The antibody covers a largely hydrophobic surface of a thioredoxin domain protein from Archaeoglobaceae. The site runs across strands, neighboring loops and the edges of helices, with polar side chains among the nonpolar ones.

Target sequence: MIKAIVFTSDSCPYCRIFEKIVLNELKRKFPIEFEVVNISKNPDLAEKFNIEIVPTLILVKDGKVIGGFMGFSDLKTAEAAIKKQLKANCYGKCP

Starting antibody, heavy and light variable domains: VH: EVQLVQSGAEVKEPGSSVKVSCKASGGTSTSKIFSWVRQAPGQGLEWMGVINSAIGVVNYAQKFQGRVTITADESTTTVYMELSSLRSDDTALYYCARISFDEDGDPYVGFWFDPWGQGTLVTVSS VL: AIRMTQSPSSLSASVGDRVTITCRASQSIYSYLNWYQQKPGKAPKVLIYGASTLQSGVPSRFSGSGSGTDFTLTISRLQPEDFATYYCQQIYSMPLSFGGGTKVEIK

This is the structural model for those sequences.
């Protein structure tokens, strides 16, 4: 099962904008689990995935990173990235 | 202290592909995020894409989407940029750069490119 | 994509002059702006990050200011080694983008 993990930080003002404008639309468009992780509160998980740019979205399947994007991206760019990775990893069975 | 060494200059025919390598060595930096930037003769800097080499996540500039592939080989600490369907306006100096952060700083200050590789001149013959 | 407009595209100045270079973003980028210096035949070198924070080893005659859409790089007393091309870079949004550059030449 494919899951999205979105890394944010307390110190990142546009991470809230990303969540509001981009992430909420992604959740509506893609029927996968989205987990938001604040790296200020969960530094170990950020270190595990080498997350040094926020916001960052990674796609995980069976414990392995299969894609994602780093940094703030507009909705169209983020949709294209996720759609491409889901298509490649779901063999036409994902949205 | 970290050094980025790129592969040598190349002369290419239109329609072909080029793959430039960027090997990281030295230093104690833990950052594994690298970017590619090109500069046409007499022109400014143009961002091409970025890779988190530890997890294989990439972002590409839209202009190059479909023609550029950025990859990494962790065993050799090398990052690659491959550009396909070359045309004369792809003639440029291609740089790799590492992304650095202020480890003690506020994430609001973000990141920057340091160090840069020496550049790889790719000439596409007309 | 966020468009970065630098002004001027080139300028001539004498050693000792105060030089001011501007960079304007097509939308607010808060303070997510870097300044780089590039000398002929060399890779760019970061001078300032976060709009106003000097990189270690950069002379204090360089300073950066601004936030939002309007940013300034200032060289308070130009030195012979400062003749170069200067680029701003926004890192607020992917795709990342550079300004067109400002060439500082000897008068």
């Amino acid at each position: 099962m494919i899951k999205a993990i979105v890394f944010t930080s307390d110190s990142c003002p546009y991470c809230r904008i990303f969540e509001k404008i981009v992430l909420n639309e992604l959740k509506r468009k893609f029927p996968i689990e989205f987990e938001v992780v604040n790296i200020s509160k969960n530094p170990d998980l950020a270190e595990k995935f080498n997350i040094e740019i926020v916001p960052t979205l990674i796609l995980v399947k069976d414990g392995k990173v299969i894609g994602g994007f780093m940094g703030f991206s507009d909705l169209k760019t983020a949709e294209a990235a996720i759609k491409k990775q889901l298509k490649a990893n779901c063999y036409g069975k994902c949205p | 202290e970290v050094q980025l060494v790129q592969s040598g200059a190349e002369v290419k025919e239109p329609g072909s592909s080029v793959k430039v390598s960027c090997k990281a060595s030295g230093g104690t930096s833990t950052s594994k995020i690298f970017s590619w930037v090109r500069q046409a003769p007499g022109q400014g800097l143009e961002w091409m894409g970025v890779i988190n080499s530890a997890i294989g996540v990439v972002n590409y500039a839209q202009k190059f989407q479909g023609r550029v592939t950025i990859t990494a080989d962790e065993s050799t600490t090398t990052v690659y940029m491959e550009l396909s369907s070359l045309r004369s306006d792809d003639t440029a100096l291609y740089y790799c750069a590492r992304i650095s952060f202020d480890e003690d700083g506020d994430p609001y200050v973000g990141f920057w490119f340091d160090p840069w590789g020496q550049g790889t001149l790719v000439t596409v013959s007309s | 994509a966020i468009r970065m407009t630098q002004s001027p595209s080139s300028l001539s100045a004498s050693v000792g002059d105060r030089v001011t270079i501007t960079c304007r973003a097509s939308q607010s980028i808060y303070s997510y702006l870097n300044w780089y210096q590039q000398k002929p035949g060399k890779a760019p070198k970061v001078l300032i990050y976060g709009a106003s924070t000097l990189q270690s080893g950069v002379p204090s005659r360089f300073s950066g200011s601004g936030s939002g859409t309007d940013f300034t790089l200032t060289i308070s007393r130009l030195q012979p080694e400062d003749f170069a091309t200067y680029y701003c870079q926004q890192i607020y949004s992917m795709p990342l983008s550079f300004g067109g550059g400002t060439k500082v030449e000897i008068k």

Numbering is sequential along each chain and follows no antibody scheme. Antibody residues are marked heavy or light, and all others belong to the target. At the start, the heavy chain covers Phe49, Asn50, Glu52, Ile53 and the strand leading to Met70, while the light chain meets Tyr14 and the stretch from Met70 to Phe72. Each variant is built on the running best, initially this antibody, and compared with it. All structures and binding effects here are computed rather than measured, and they may be mistaken.

## Variant 1: light Y32F and M94T

Light Tyr32, in CDR-L1, rests against target Tyr14. Light Met94, in CDR-L3, lies over Met70 and Gly71 and forms a backbone hydrogen bond with Phe72. Together, Y32F and M94T are predicted to weaken binding.

Light Phe32 still meets Tyr14. Light Thr94 keeps the backbone bond and adds a hydrogen bond to Ser73, but leaves Met70 and Gly71. The new bond may not repay that lost packing, although the missing tyrosine hydroxyl could also matter.

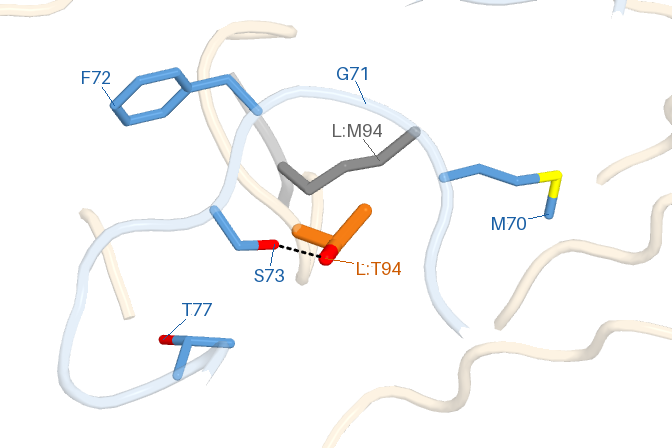
Light M94T near target Met70, Gly71, Phe72 and Ser73, with the old side chain gray, the new one orange and target residues blue. These views use one predicted model apiece and draw its polar contacts as dashes; the discussion ignores those that don't recur across predictions.

## Variant 2: light Y32F and M94L

The ring facing Tyr14 again loses its hydroxyl, while the methionine over Met70 and Gly71 becomes leucine. The pair is expected to make the antibody far less potent at binding than the running best.

The Tyr14 contact and the backbone bond to Phe72 survive, but light Leu94 neither covers Met70 and Gly71 nor bonds to Ser73. Since Y32F is shared with the previous variant, the steeper drop points to leucine. Methionine's flexible, unbranched chain probably reaches where branched ones cannot.

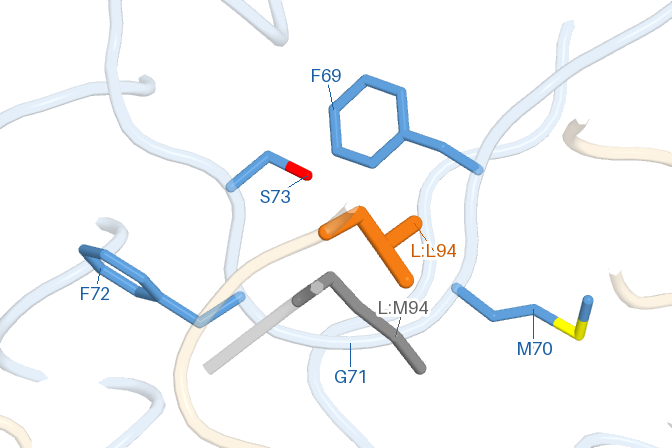
Light M94L beside the target stretch from Phe69 to Ser73.

## Variant 3: heavy I99V and light Y30M

Heavy Ile99, in CDR-H3, only grazes target Ile53, and light Tyr30, in CDR-L1, just brushes Ile17. With both changes, predicted engagement of the target is comparable to the running best.

Heavy Val99 settles against Ile53, light Met30 meets Pro13 and Tyr14, and heavy Asn59 gains contact with Met70. The contacts do not explain why this brings no benefit. The starting antibody remains the running best.

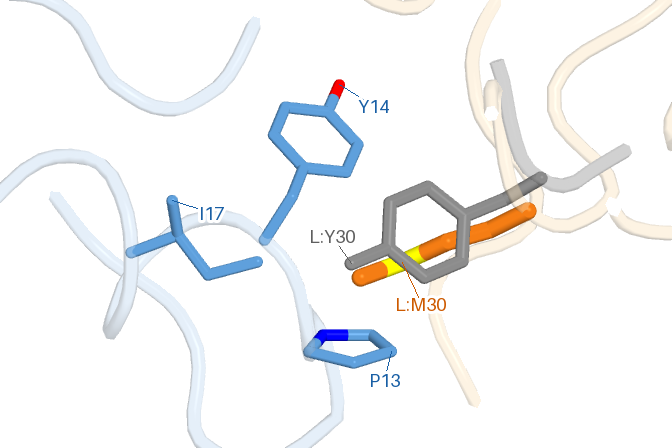
Light Y30M with target Pro13, Tyr14 and Ile17.

## Variant 4: heavy V50W and V57Y

These changes put aromatic rings into CDR-H2, where heavy Val50 touches Met70 and heavy Val57 lies along the strand from Gly67 to Met70. The computed verdict is that the pair destabilizes binding.

Heavy Trp50 adds Ile53, and heavy Tyr57 adds Ile58 and Val65. Other contacts form around Glu52, but heavy Phe101 leaves that residue and light Met94 leaves Met70. The extra bulk may shift the antibody enough to disturb existing packing.

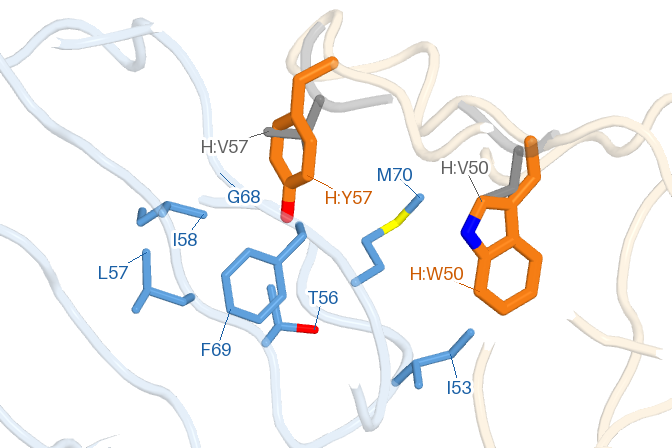
Heavy V50W and V57Y among target Ile53, Ile58, Gly68, Phe69 and Met70.

## Variant 5: heavy V57A and F111L

Here the valine along the Gly67 to Met70 strand shrinks, as does heavy Phe111, which leans on Ile53 from CDR-H3. In terms of predicted binding, this is a large step backward.

Heavy Ala57 retains only Gly68 and Phe69, and heavy Ile55 loses Val65, while heavy Leu111 still reaches Ile53. New hydrogen bonds to Gly68 and Ser73 apparently cannot make up for thinner hydrophobic cover, though either change could be responsible.

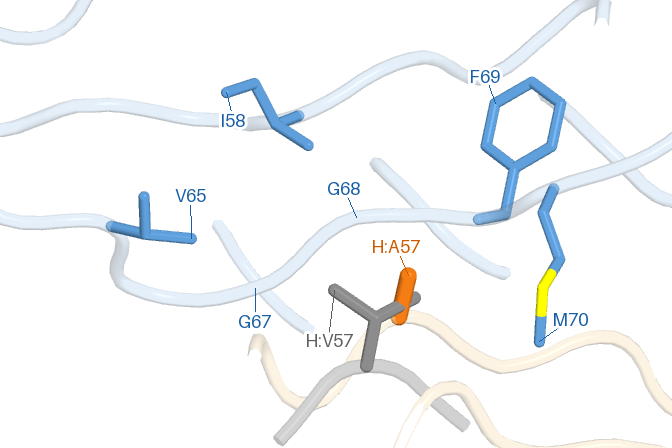
Heavy V57A beside target Val65 and the strand from Gly67 to Met70.

## Variant 6: heavy Y108G

Heavy Tyr108, in CDR-H3, has no lasting contact with the target. Removing its side chain with Y108G is predicted to improve binding.

Heavy Gly108 only skims Ser9, Ser11, Cys12, Tyr14 and Val54. The clearer gains lie elsewhere: heavy Asp106 forms hydrogen bonds with Ser9 and Ser40, and heavy Ile33 meets Glu52. Glycine's small size and backbone freedom probably let the loop approach closely enough for the aspartate to accept bonds from the serines. This variant becomes the running best.

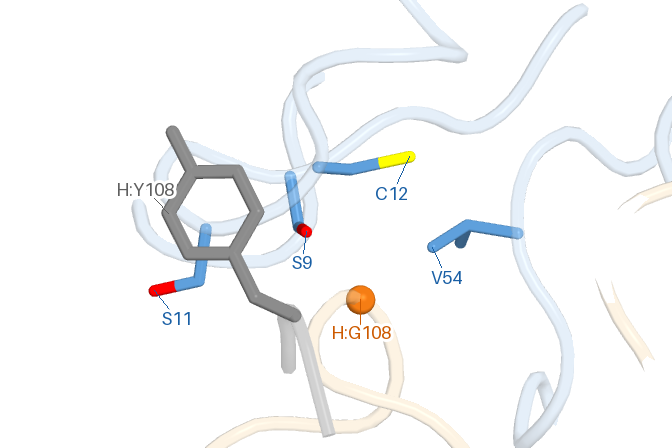
Heavy Y108G near target Ser9, Ser11, Cys12 and Val54, with the old antibody laid onto the new pose.

## Variant 7: heavy G108L

Leucine replaces the glycine that skims the region around Ser9 and Cys12. G108L is expected to leave the antibody a less potent binder than the running best.

Heavy Leu108 nestles against Ile39, Ile51, Glu52 and Val54, but heavy Asp106 loses its bond to Ser40. As with tyrosine, a bulky side chain here seems to hinder the loop's placement, even when it finds contacts of its own.

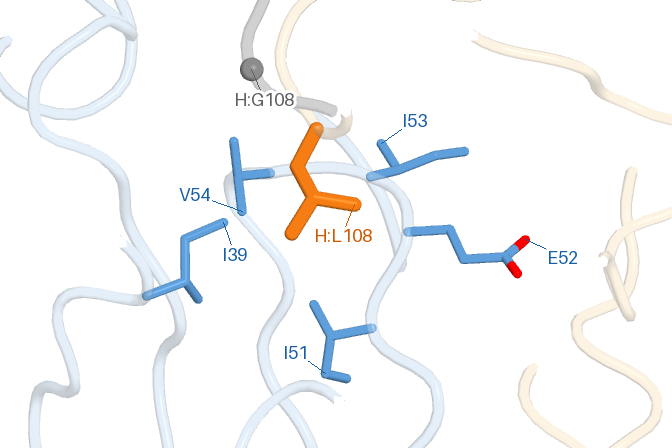
Heavy G108L near target Ile39, Ile51, Glu52 and Val54, with the old antibody superimposed on the new pose.

## Variant 8: heavy V57L and light Y32F

In the running best, heavy Val57 covers Gly68, Phe69 and Met70, and light Tyr32 touches Tyr14. The modelled effect of changing both is reduced engagement of the target.

Heavy Leu57 adds Gly67 and light Phe32 adds Pro13, but heavy Ile33 slips off Met70. That loss may matter most. However, every variant carrying Y32F has fared worse, always with a second change, so the hydroxyl's role remains unresolved.

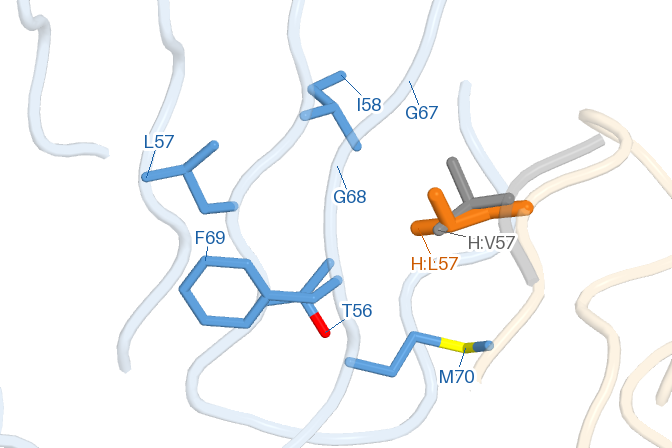
Heavy V57L facing target Ile58 and Gly67 through Met70.

## Variant 9: heavy I55T and light Y32S

Small polar residues replace heavy Ile55, which sits against Phe49 and Val65, and light Tyr32, the partner of Tyr14. The prediction finds this combination destabilizing for binding.

Heavy Thr55 keeps both neighbors, but light Ser32 scarcely reaches Tyr14, and heavy Asn59 loses Phe69. Both changes remove nonpolar surface opposite aromatic target residues, a plausible cost that cannot be divided between them.

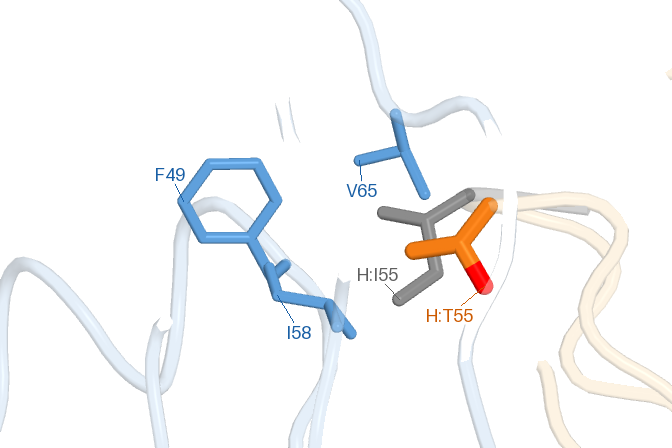
Heavy I55T with target Phe49, Ile58 and Val65.

## Variant 10: light Y30F and S93K

Light Tyr30 now rests on Ile17, while light Ser93, in CDR-L3, makes only glancing contact with Phe72. For predicted binding, Y30F with S93K is an improvement over the running best.

Light Phe30 keeps Ile17, and light Lys93 lies against Phe72. Lysine's long hydrocarbon stem can cover a ring that serine hardly reaches, and phenylalanine may suit the nonpolar isoleucine better than tyrosine does. Neither is tested alone, and both are carried forward with heavy Y108G.

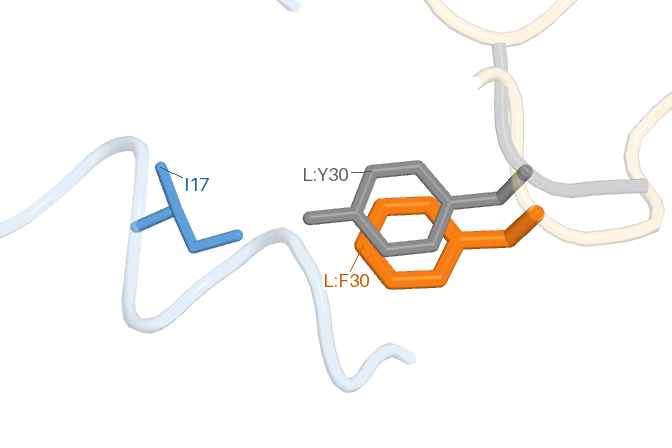
Light Y30F next to target Ile17.

## Variant 11: heavy N59D

Heavy Asn59, in CDR-H2, touches Phe69 and Met70 and forms a hydrogen bond with the Met70 backbone. N59D is predicted to weaken binding sharply.

Heavy Asp59 loses the bond and keeps only faint contact with Met70, although heavy Asp106 gains a bond to the Ser11 backbone. Aspartate resembles asparagine in shape but lacks its amide donor, and its charge is probably costly to bury beside these nonpolar residues.

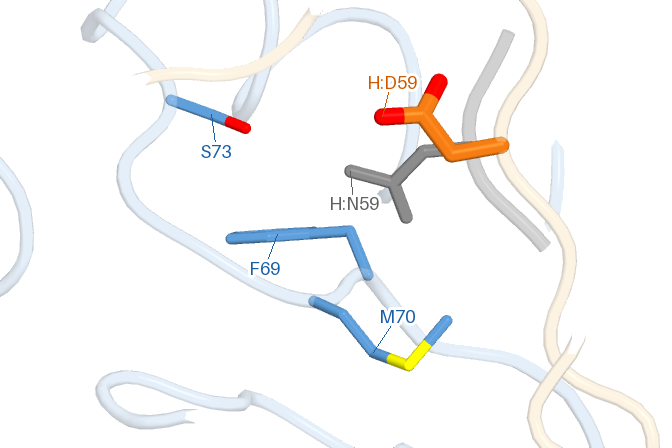
Heavy N59D near target Phe69, Met70 and Ser73.

## Variant 12: heavy I55W

Tryptophan takes the place of the isoleucine lying against Phe49 and Val65. According to the prediction, I55W may render the antibody much less potent at binding.

Heavy Trp55 adds Ile51, Thr56 and Ile58 and bonds to the Phe49 backbone. However, heavy Asn52 loses its bonds to the backbone of Phe49 and Asn50, and heavy Ala54 leaves Asn50. The large ring likely pries its own loop away from these anchors.

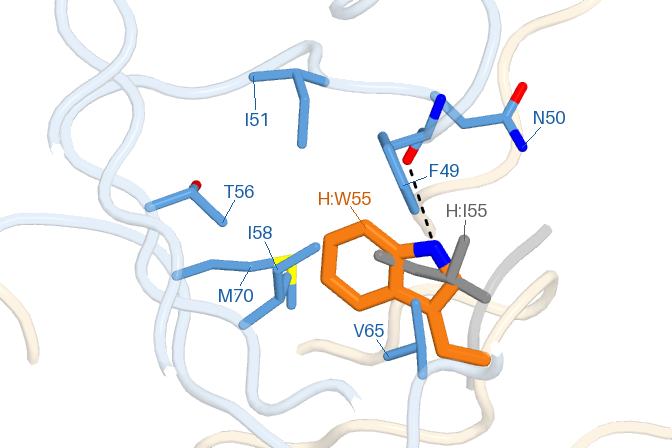
Heavy I55W among target Phe49, Asn50, Ile51, Thr56, Ile58 and Val65.

## Variant 13: heavy G108L and light F30S

Heavy Gly108 skims the region around Ser11, and light Phe30 covers Ile17. With leucine and serine in their places, computed engagement falls far below the running best.

Heavy Leu108 just brushes Ser11 and Pro13, and light Ser30 has no stable partner. Heavy Asp106 loses Ser40, heavy Pro107 loses Ile39, and heavy Asn52 loses its Phe49 bond. G108L alone was unfavorable in an earlier background, and uncovering Ile17 may add to the cost.

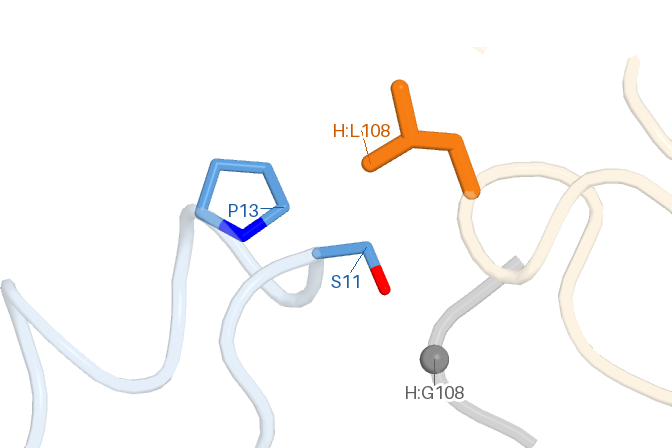
Heavy G108L near target Ser11 and Pro13, with the old antibody overlaid on the new pose.

## Variant 14: light Y92W

Light Tyr92, in CDR-L3, spans target Tyr14 and Phe72. The modelled verdict on Y92W is that it strongly destabilizes binding.

Light Trp92 keeps Tyr14 but loses Phe72, and light Phe30 comes off Ile17. A bond gained between heavy Asp106 and the Ser11 backbone does not appear to compensate. The wider ring probably fits this aromatic cluster poorly and displaces its neighbor.

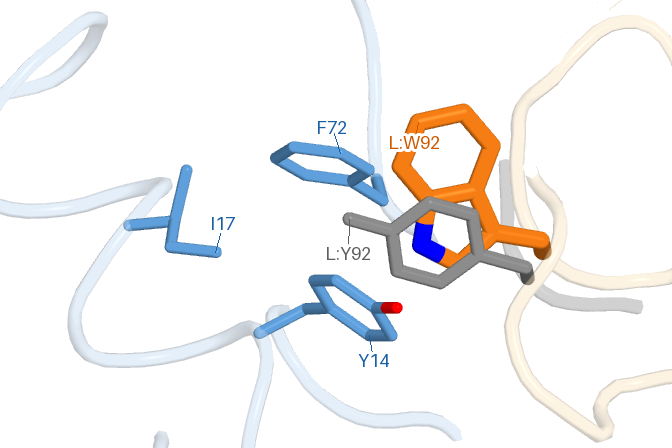
Light Y92W with target Tyr14, Ile17 and Phe72.

## Variant 15: heavy N52W

Heavy Asn52, in CDR-H2, bonds to the backbone of Phe49 and Asn50 while touching Met70. In predicted binding, N52W is a major step back from the running best.

The complex cannot be modelled with confidence, so no new contacts can be trusted. Tryptophan presumably is too large for this spot and cannot reproduce the compact amide's hydrogen bonds.

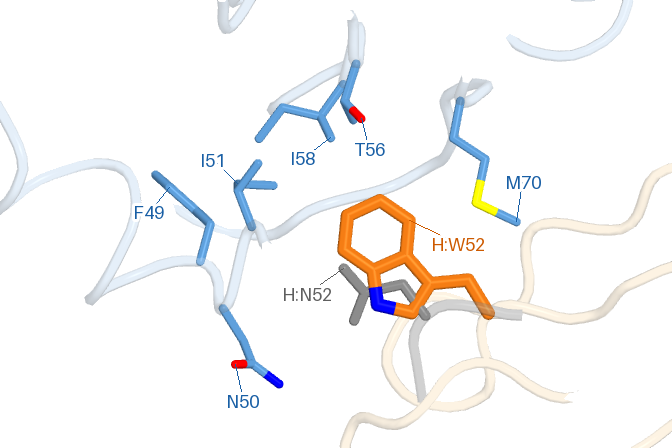
Heavy N52W near target Phe49, Asn50, Ile51 and Met70.

## Variant 16: heavy I55F

Phenylalanine replaces heavy Ile55 beside Phe49 and Val65. I55F is predicted to weaken binding.

Heavy Phe55 keeps both contacts, but heavy Asn52 loses its bond to Phe49 and heavy Ala54 leaves Asn50. This is a milder version of the tryptophan result, suggesting that the disturbance grows with ring size.

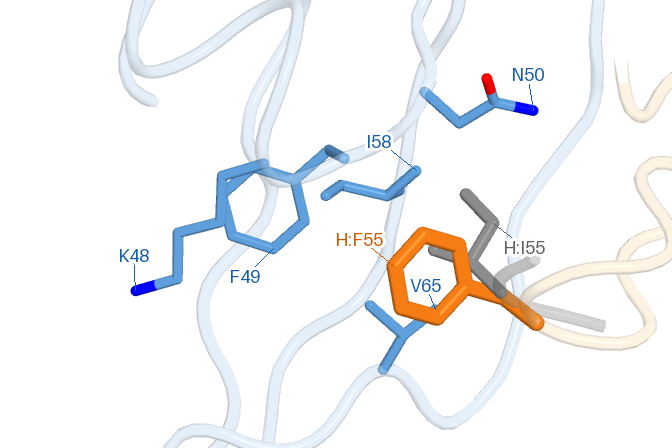
Heavy I55F with target Phe49, Asn50, Ile58 and Val65.

## What this target wants

The best design overall is variant 10, carrying heavy Y108G and light Y30F and S93K. It is predicted to bind far better than the starting antibody, with a confidently modelled interface.

Final sequence: VH: EVQLVQSGAEVKEPGSSVKVSCKASGGTSTSKIFSWVRQAPGQGLEWMGVINSAIGVVNYAQKFQGRVTITADESTTTVYMELSSLRSDDTALYYCARISFDEDGDPGVGFWFDPWGQGTLVTVSS VL: AIRMTQSPSSLSASVGDRVTITCRASQSIFSYLNWYQQKPGKAPKVLIYGASTLQSGVPSRFSGSGSGTDFTLTISRLQPEDFATYYCQQIYKMPLSFGGGTKVEIK

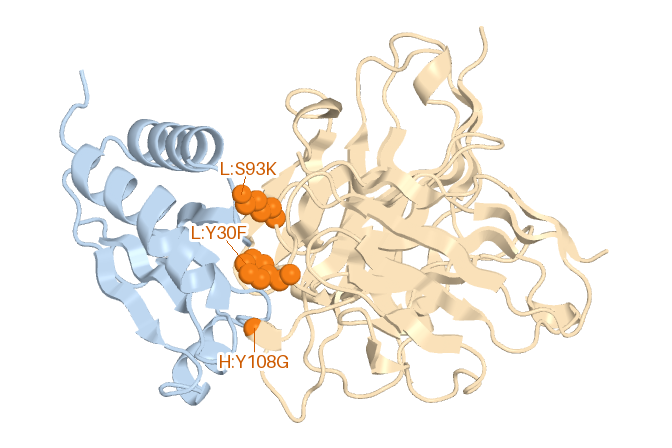
The final complex, with the target pale blue, the antibody pale orange and side chains that differ from the start as orange spheres.

The predictions favor a close-fitting CDR-H2: asparagines at heavy 52 and 59 to bond with the target backbone, isoleucine at heavy 55 against Phe49 and Val65, and, on the evidence of paired changes, valines at heavy 50 and 57 around Met70. In CDR-H3, they favor glycine at heavy 108, which seems to let heavy Asp106 reach Ser9, Ser11 and Ser40.

On the light chain, they favor Tyr92 between target Tyr14 and Phe72 and, less certainly, Tyr32 against Tyr14 and unbranched Met94 over Met70 and Gly71. Light Phe30 on Ile17 and light Lys93 on Phe72 are supported as a pair.

The predictions argue against large rings in CDR-H2, tryptophan at light 92, a negative charge at heavy 59 and bulk at heavy 108. On this surface, extra contacts tend not to pay when they displace existing hydrogen bonds or packing.